Side-chain preferences of an antibody Fv designed against a Ruminococcus iron-dependent repressor

The target is an iron-dependent repressor from Ruminococcus, or possibly one domain of it. Its site spans two helices and the strands and loops between them, mixing charged side chains with small hydrophobic patches.

Target sequence: MLTEPQKKYLITIYLLGQNGERVRTTDIADYLHVAKASAVKMCKKLIAEELIIKEPYRQITLTQKGVSEANGLFTPCVIIQEHLVSKIGLTAEKAGEISMLIASCADEETVEQIVSYALSQK

Starting Fv: VH: QVQLVQSGAEVKKPGASVKVSCKASGYTFTDSHIHWVRQAPGQGLEWMGKIYADLGSTKYAPRLQDRVTMTRDTSTSTVYMELSSLRSEDTAVYYCARALITERRTIDVWGQGTTVTVSS VL: DVVMTQSPLSLPVTLGQPASISCKSSQSLQDIRGDVSLNWFQQRPGQSPRRLIYKGSNRDSGVPDRFSGSGSGTDFTLKISRVEAEDVGVYYCMQDVYDPKTFGQGTRLEIK

Co-folded model of the target and the binder:
């Protein structure tokens, strides 16, 4: 079972790796505003779960398991973020923070209800 | 040269425990998971579990999780697998096997195997 | 658990002839990126298993080019283009996507 920090990291890695971008542990630390040592420690936990692998030059990539988990978390995050910007008028930065919290902290059923509501409000 | 060298053969009675060691050399031990796989005489391969050499975190096959314990010692680059409450059906060759965290290739290097015989 | 089903379980082959071993999984071993996570191992008599193929089709270092792996989704094949005497042994497919990791039953290749 993935912890809240593990979910946050997976969403972040998936986001930062969009369009084939290289992802380093320092990029993750910068994005999440955490110490580099904290990012290294959490990446080791994700390696233990076989969600990521270590690449040359301090880069990381998602495994097959990691891509599946990250995709399942990221899709709701994007939908919620778009809803918060378009319908509630939050800035992109604030909407991103809140959508990350919802996607990482709320249980799947609750996230699904929020997503269903967001999609229905076109 | 990458090697996994296992401890020698064991003969045990039902109800006892066995602890098999696996010493890694020729690579950075903490850059790997070590898997344990057993093979009963004339039978196929059964995955028992794995340990991440860096953190020592483990995952066990559900059929065995109540009886198997894996530990490691990073100072000696050694993994230990202990199986308790032995039964005659635990008679098998026990293999350790490496999977690097830096490659998408899974188990690649195997130990020589350790024969454990459980007899009354 | 993901079930890995090999066929045939026994494969007698004349030297120099081709051999083909099938492996089917109960769940897809291919992710949304198209990557395949299926491995093939060879176990010669009295020896530890040796990896032949990883990620469905990649030959491990030192494996002769007469060995090839193919397949996608749930259906995978190991082929030996011309069987040699040293190829005698048992061949296993393995998935490592889902826990517990699981192997096929093995295919015993023999020279007839």
């Amino acid at each position: 079972m993935l912890t809240e920090p593990q979910k946050k990291y997976l969403i972040t890695i998936y986001l930062l790796g969009q369009n084939g971008e290289r992802v380093r542990t320092t990029d993750i630390a910068d994005y999440l505003h955490v110490a580099k040592a904290s990012a290294v420690k959490m990446c080791k936990k994700l390696i233990a779960e076989e969600l990521i692998i270590k690449e040359p030059y301090r880069q990381i990539t998602l495994t097959q398991k990691g891509v599946s988990e990250a995709n399942g978390l990221f899709t709701p995050c994007v939908i919620i973020q778009e809803h918060l910007v378009s319908k509630i008028g939050l800035t992109a930065e604030k909407a991103g923070e809140i959508s990350m919290l919802i996607a990482s902290c709320a249980d799947e059923e609750t996230v699904e209800q929020i997503v269903s509501y967001a999609l229905s409000q076109k | 040269q990458v090697q996994l060298v296992q401890s020698g053969a064991e003969v045990k009675k039902p109800g006892a425990s066995v602890k098999v060691s696996c010493k890694a050399s020729g690579y950075t031990f903490t850059d790997s998971h070590i898997h344990w796989v057993r093979q009963a005489p004339g039978q196929g391969l059964e995955w028992m579990g794995k340990i991440y050499a860096d953190l020592g975190s483990t995952k066990y096959a559900p059929r065995l999780q109540d009886r198997v314990t894996m530990t490691r010692d990073t100072s000696t680059s050694t993994v230990y697998m202990e199986l308790s409450s032995l039964r005659s059906e635990d008679t098998a060759v026990y293999y350790c096997a490496r999977a690097l965290i830096t490659e998408r290739r899974t188990i690649d290097v195997w130990g020589q195997g350790t024969t454990v015989t459980v007899s009354s | 658990d993901v079930v890995m089903t090999q066929s045939p379980l026994s494969l007698p082959v004349t030297l120099g002839q081709p051999a083909s071993i099938s492996c089917k999984s109960s769940q897809s071993l291919q992710d949304i990126r198209g990557d395949v996570s299926l491995n093939w191992f060879q176990q010669r008599p009295g020896q530890s298993p040796r990896r032949l193929i990883y990620k469905g089709s990649n030959r491990d270092s030192g494996v002769p080019d007469r060995f090839s792996g193919s397949g996608s989704g749930t259906d995978f094949t190991l082929k030996i283009s011309r069987v040699e005497a040293e190829d005698v042994g048992v061949y296993y497919c393995m998935q490592d996507v889902y826990d517990p990791k699981t192997f096929g039953q093995g295919t015993r290749l023999e020279i007839k």

All structures and effects on binding described here are predictions of a model, untested by any assay. Numbering is sequential along each chain rather than by an antibody scheme. Initially, the heavy chain covers target Lys44, Ile47, Ala48 and Lys54, the light chain covers target Gln64, Val67 and Asn71, and both reach target Glu50. Each variant is made from, and compared with, the best design so far, called the incumbent.

With heavy-chain p.Tyr52Gln, in CDR-H2, predicted binding is much weaker. The tyrosine rests against target Ile47 and Ala48, a patch that probably suits a broad ring better than a flexible amide. The variant cannot be placed reliably, so its contacts are unknown.

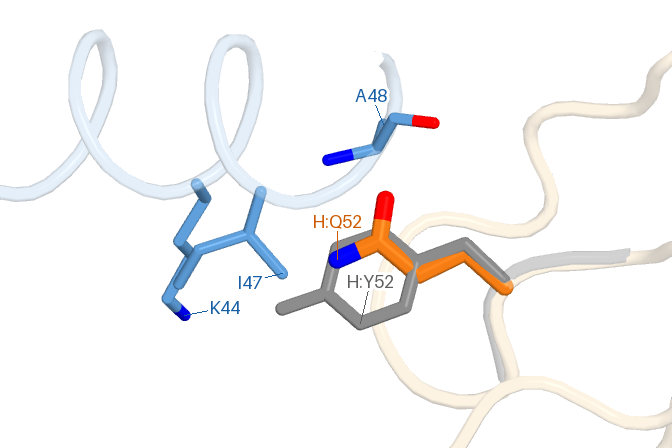
Heavy-chain p.Tyr52Gln is overlaid on the earlier pose beside target Lys44, Ile47 and Ala48, with the old side chain gray, the new one orange and target residues blue. Only one of the repeated predictions is pictured each time, with dashes for its possible hydrogen bonds; a bond that most other predictions lack is treated as absent in the text.

Light-chain p.Arg33Thr, in CDR-L1, decreases predicted affinity. The arginine lies against target Val67 and hydrogen-bonds to the backbone of target Leu62. Threonine may be too short to cover this surface, although there is no dependable pose to confirm it.

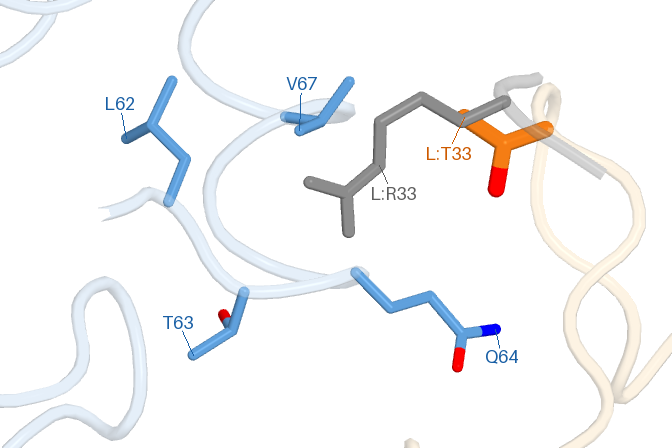
Light-chain p.Arg33Thr is shown with target Leu62, Thr63, Gln64 and Val67.

The CDR-L1 variant light-chain p.Asp31Gly is expected to be a stronger binder and becomes the incumbent. Aspartate packs against target Gln64, whereas glycine only grazes it, and light-chain Arg33 loses its hydrogen bond to target Leu62. These losses do not explain the gain, which might come from removing a charge or freeing the backbone.

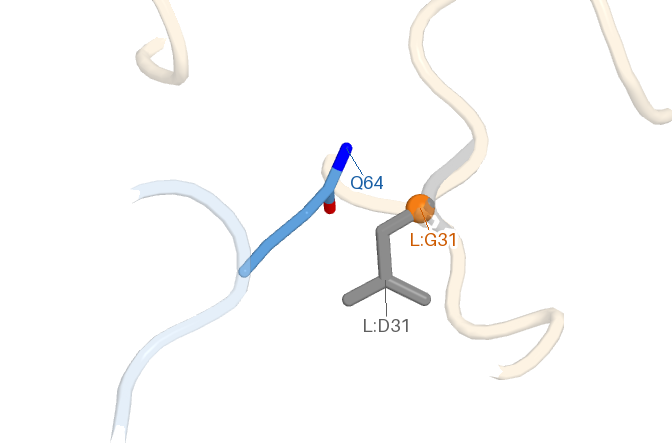
Light-chain p.Asp31Gly appears beside target Gln64.

Predicted affinity increases with heavy-chain p.Arg105His, in CDR-H3, and the replacement is carried forward. Histidine keeps the arginine's contact with target Ile53 and adds target Thr63, while heavy-chain Thr102 settles against target Lys54. A compact ring may let the loop sit closer to the strand.

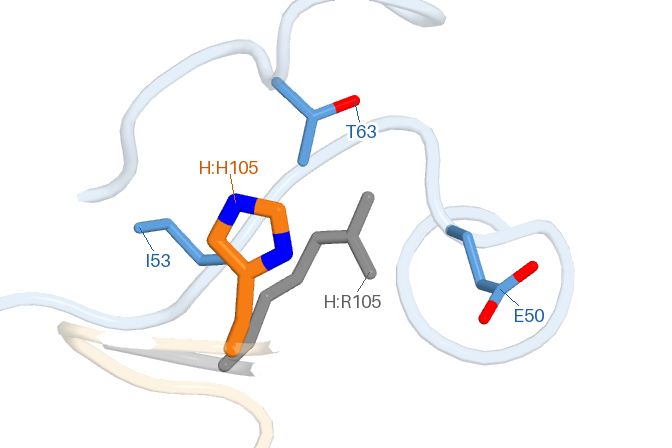
Heavy-chain p.Arg105His is drawn with target Glu50, Ile53 and Thr63.

Heavy-chain p.Asp54Thr, in CDR-H2, makes predicted binding far weaker. The aspartate packs against target Lys44 and forms a salt bridge with it. No trustworthy pose emerges for the variant, but neutral threonine cannot supply that charge pairing, which is the likely cost.

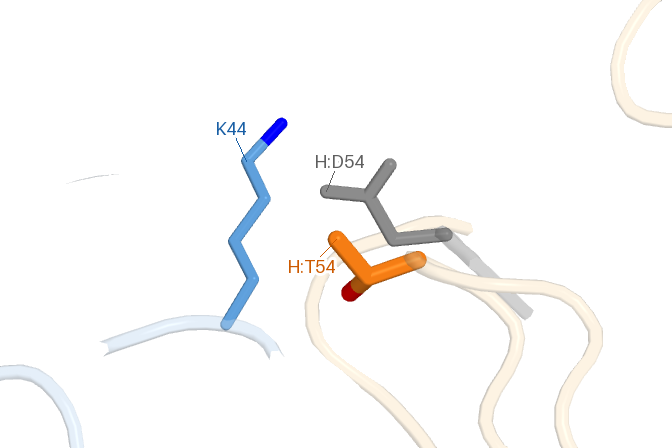
Heavy-chain p.Asp54Thr is superimposed on the earlier pose next to target Lys44.

For heavy-chain p.Arg104Asp, in CDR-H3, predicted binding is stronger, and this variant takes over as incumbent. The arginine has no persistent target contact and the aspartate merely brushes target Ile53, so direct contacts explain little. A negative charge may be better suited to this lysine-rich site.

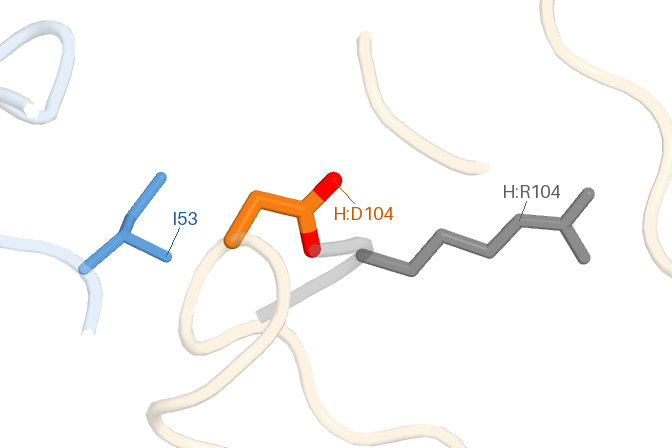
Heavy-chain p.Arg104Asp is shown near target Ile53, with the old binder laid onto the new pose.

Predicted affinity decreases sharply with light-chain p.Lys101Asp, in CDR-L3. The lysine forms a salt bridge with target Glu50, whereas aspartate finds no stable partner and is presumably repelled. Heavy-chain His33 gains contact with that glutamate, but heavy-chain Lys50 loses its hydrogen bond to the backbone of target Ala48, and heavy-chain His105 loses the packing it has in the incumbent against target Ile47. The disturbance thus appears to spread across both chains.

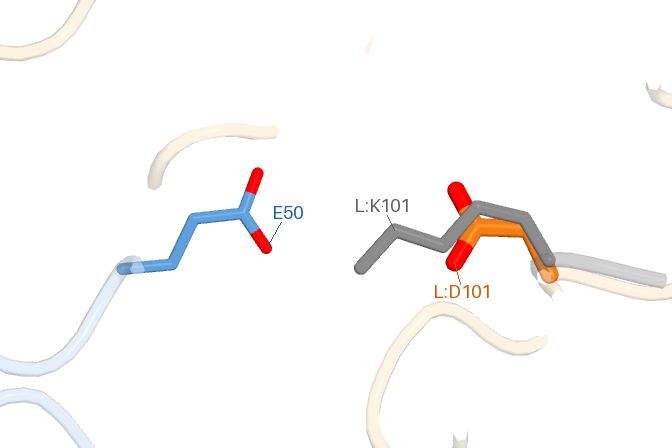
Light-chain p.Lys101Asp is pictured with target Glu50.

The variant carrying heavy-chain p.Ser57Gly, in CDR-H2, is expected to be a weaker binder. Serine's faint contact with target Ala48 disappears, while light-chain Asp99 gains a salt bridge with target Lys65. These changes hardly account for the result, though glycine may loosen a loop that holds important side chains.

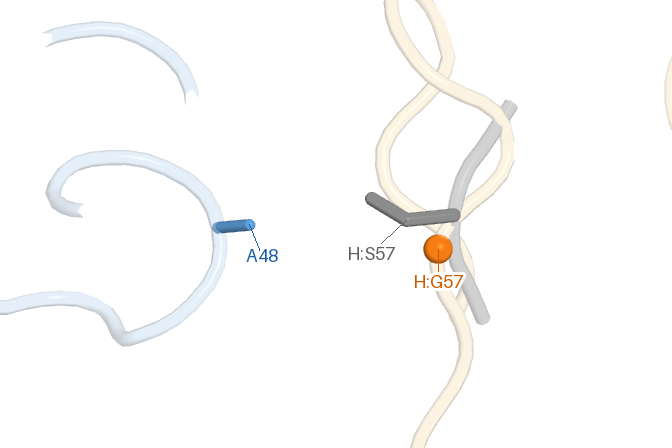
Heavy-chain p.Ser57Gly appears with target Ala48.

With heavy-chain p.Ile101Met, in CDR-H3, predicted binding is much weaker. Methionine still packs against target Ile47 and Lys54, but the backbone-to-backbone hydrogen bond with that lysine is gone, as is the lysine's salt bridge to heavy-chain Asp31. Heavy-chain His33 shifts its hydrogen bond from the backbone of target Ile47 to that of target Ala48, where heavy-chain Lys50 loses its own. Beta-branched isoleucine probably holds the loop in register in a way that flexible methionine cannot.

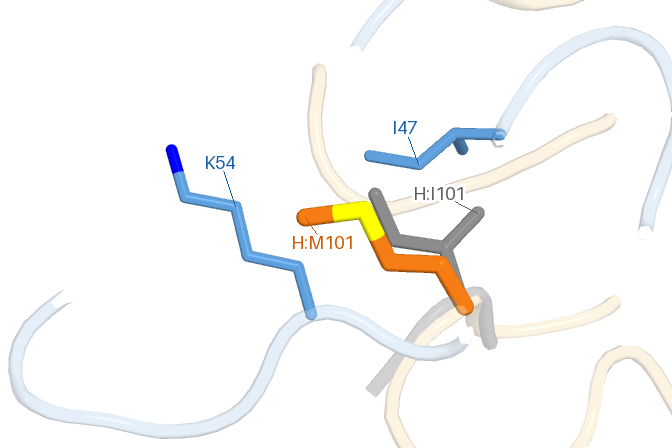
Heavy-chain p.Ile101Met is drawn beside target Ile47 and Lys54.

Heavy-chain p.Asp54Thr, now made in the current incumbent, again greatly decreases predicted affinity. The aspartate that pairs with target Lys44 is removed, and the pose is once more uncertain. The acid added at heavy-chain position 104 apparently cannot stand in for this local salt bridge.

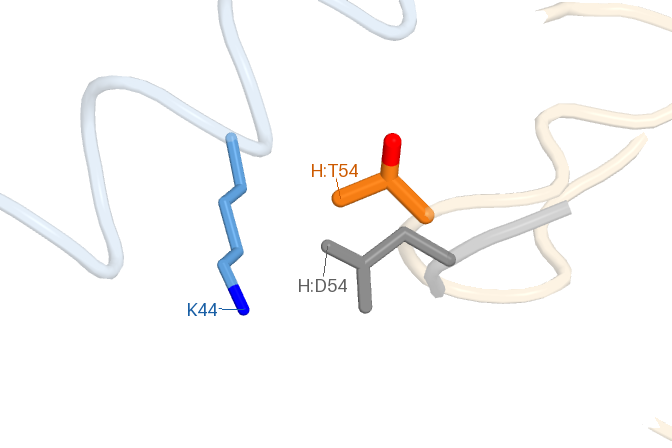
Heavy-chain p.Asp54Thr is overlaid on the earlier design's pose beside target Lys44.

Light-chain p.Val97Leu, in CDR-L3, leaves predicted binding essentially unchanged, and the incumbent stays. Valine only skims target Gln64 and Lys65 in the incumbent, while the longer leucine packs against both. Extra hydrophobic contact with these flexible polar side chains seems to be worth little.

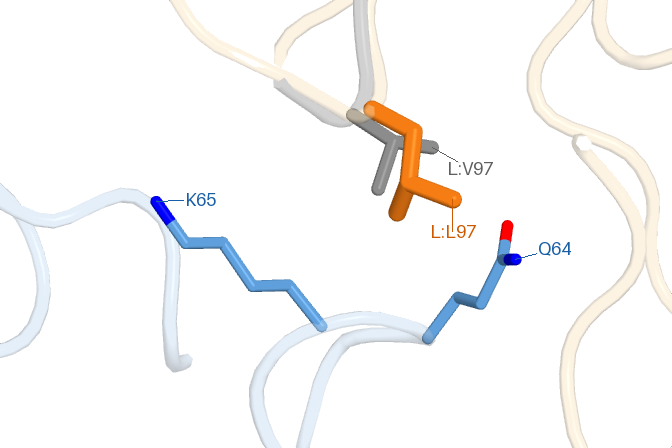
Light-chain p.Val97Leu is shown with target Gln64 and Lys65.

Heavy-chain p.Thr102Glu, in CDR-H3, is expected to give a far weaker binder. Threonine rests on target Lys54, and the variant has no reliable pose. Although glutamate could in principle pair with that lysine, it may be too long for the space or be repelled by nearby target Glu55.

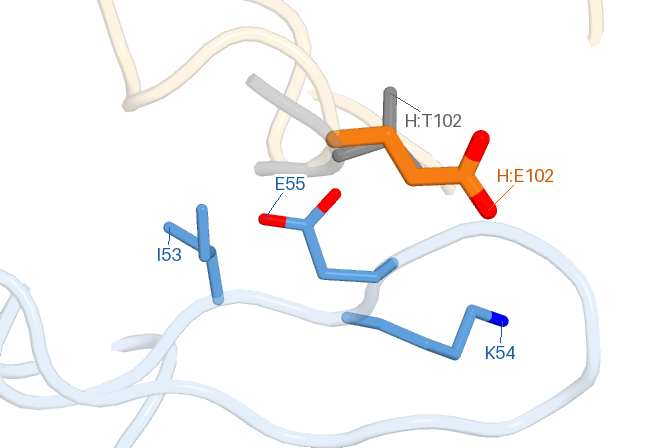
Heavy-chain p.Thr102Glu appears with target Ile53, Lys54 and Glu55.

At the same position, heavy-chain p.Thr102Pro decreases predicted affinity steeply. Proline makes only glancing contact with target Ile53 and Lys54, and neighbouring heavy-chain Ile101 loses both its packing and its backbone hydrogen bond with that lysine. Together, the two replacements suggest a need for a compact residue that lets the backbone lie along the target strand.

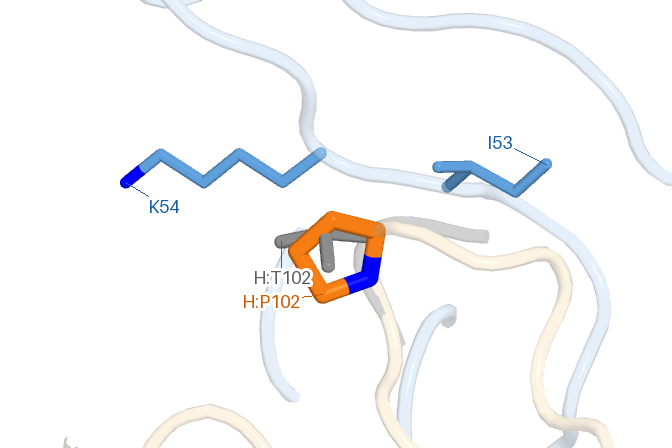
Heavy-chain p.Thr102Pro is drawn with target Ile53 and Lys54.

Predicted affinity is about the same with light-chain p.Asp96Arg, in CDR-L3, which is not retained. Either side chain makes only marginal contact with target Glu50. Light-chain Asp99 no longer sits close to that like charge, but heavy-chain His33 loses its hydrogen bond to the backbone of target Ile47, and the two effects may cancel.

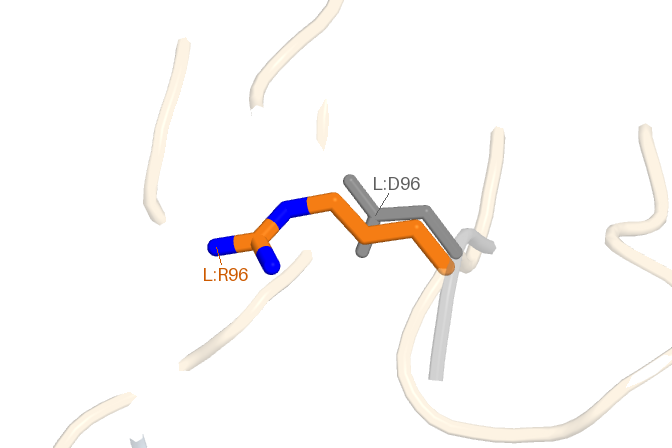
Light-chain p.Asp96Arg is shown with no target residue near enough to draw.

Light-chain p.Gln30Ser, in CDR-L1, makes no appreciable difference to predicted binding, so the incumbent stands. Glutamine and serine both just graze target Gln64, consistent with a peripheral position where side-chain length matters little.

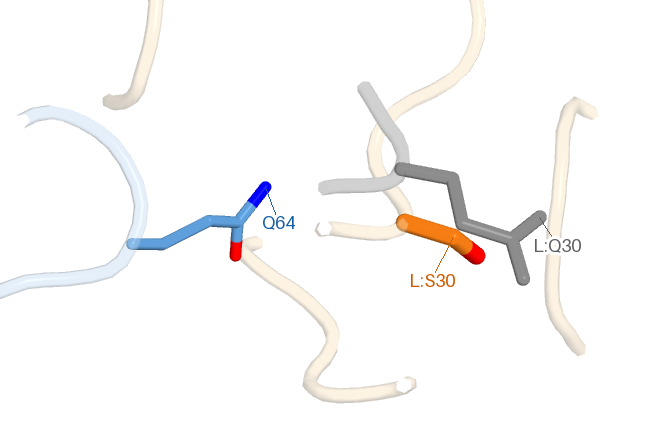
Light-chain p.Gln30Ser is pictured beside target Gln64.

The best design overall combines light-chain p.Asp31Gly with heavy-chain p.Arg104Asp and p.Arg105His. Its predicted binding is far stronger than that of the starting Fv, and its interface is modelled with confidence. In this structure, heavy-chain His105 lies against target Ile47 and Glu50 and hydrogen-bonds to the backbone of target Ile52, a different arrangement from the one it first adopts.

Final Fv: VH: QVQLVQSGAEVKKPGASVKVSCKASGYTFTDSHIHWVRQAPGQGLEWMGKIYADLGSTKYAPRLQDRVTMTRDTSTSTVYMELSSLRSEDTAVYYCARALITEDHTIDVWGQGTTVTVSS VL: DVVMTQSPLSLPVTLGQPASISCKSSQSLQGIRGDVSLNWFQQRPGQSPRRLIYKGSNRDSGVPDRFSGSGSGTDFTLKISRVEAEDVGVYYCMQDVYDPKTFGQGTRLEIK

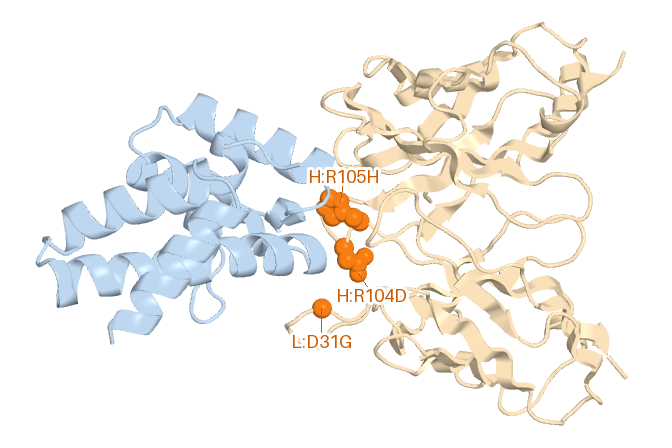
The whole final complex shows the target in pale blue and the binder in pale orange, with side chains that differ from the start as orange spheres.

Against this target, the predictions favor charges paired locally around a hydrophobic patch. An acid at heavy-chain position 54 meets target Lys44, and a base at light-chain position 101 meets target Glu50. Heavy-chain Asp31 and Lys50 add salt bridges to target Lys54 and Glu50, respectively, though neither is varied. The patch at target Ile47 and Ala48 is best served by an aromatic ring at heavy-chain position 52, and the strand at target Lys54 by beta-branched heavy-chain Ile101 and Thr102. Target Val67 appears to prefer the long side chain of light-chain Arg33.

Around these anchors, the predictions favor aspartate and histidine over arginine at heavy-chain positions 104 and 105, respectively, and glycine at light-chain position 31 but serine at heavy-chain position 57. The replacements at light-chain positions 30, 96 and 97 make little computed difference. The changes to avoid are those that remove or reverse a paired charge, trade the aromatic ring for a polar side chain, or disturb the backbone pairing of CDR-H3 with target Lys54.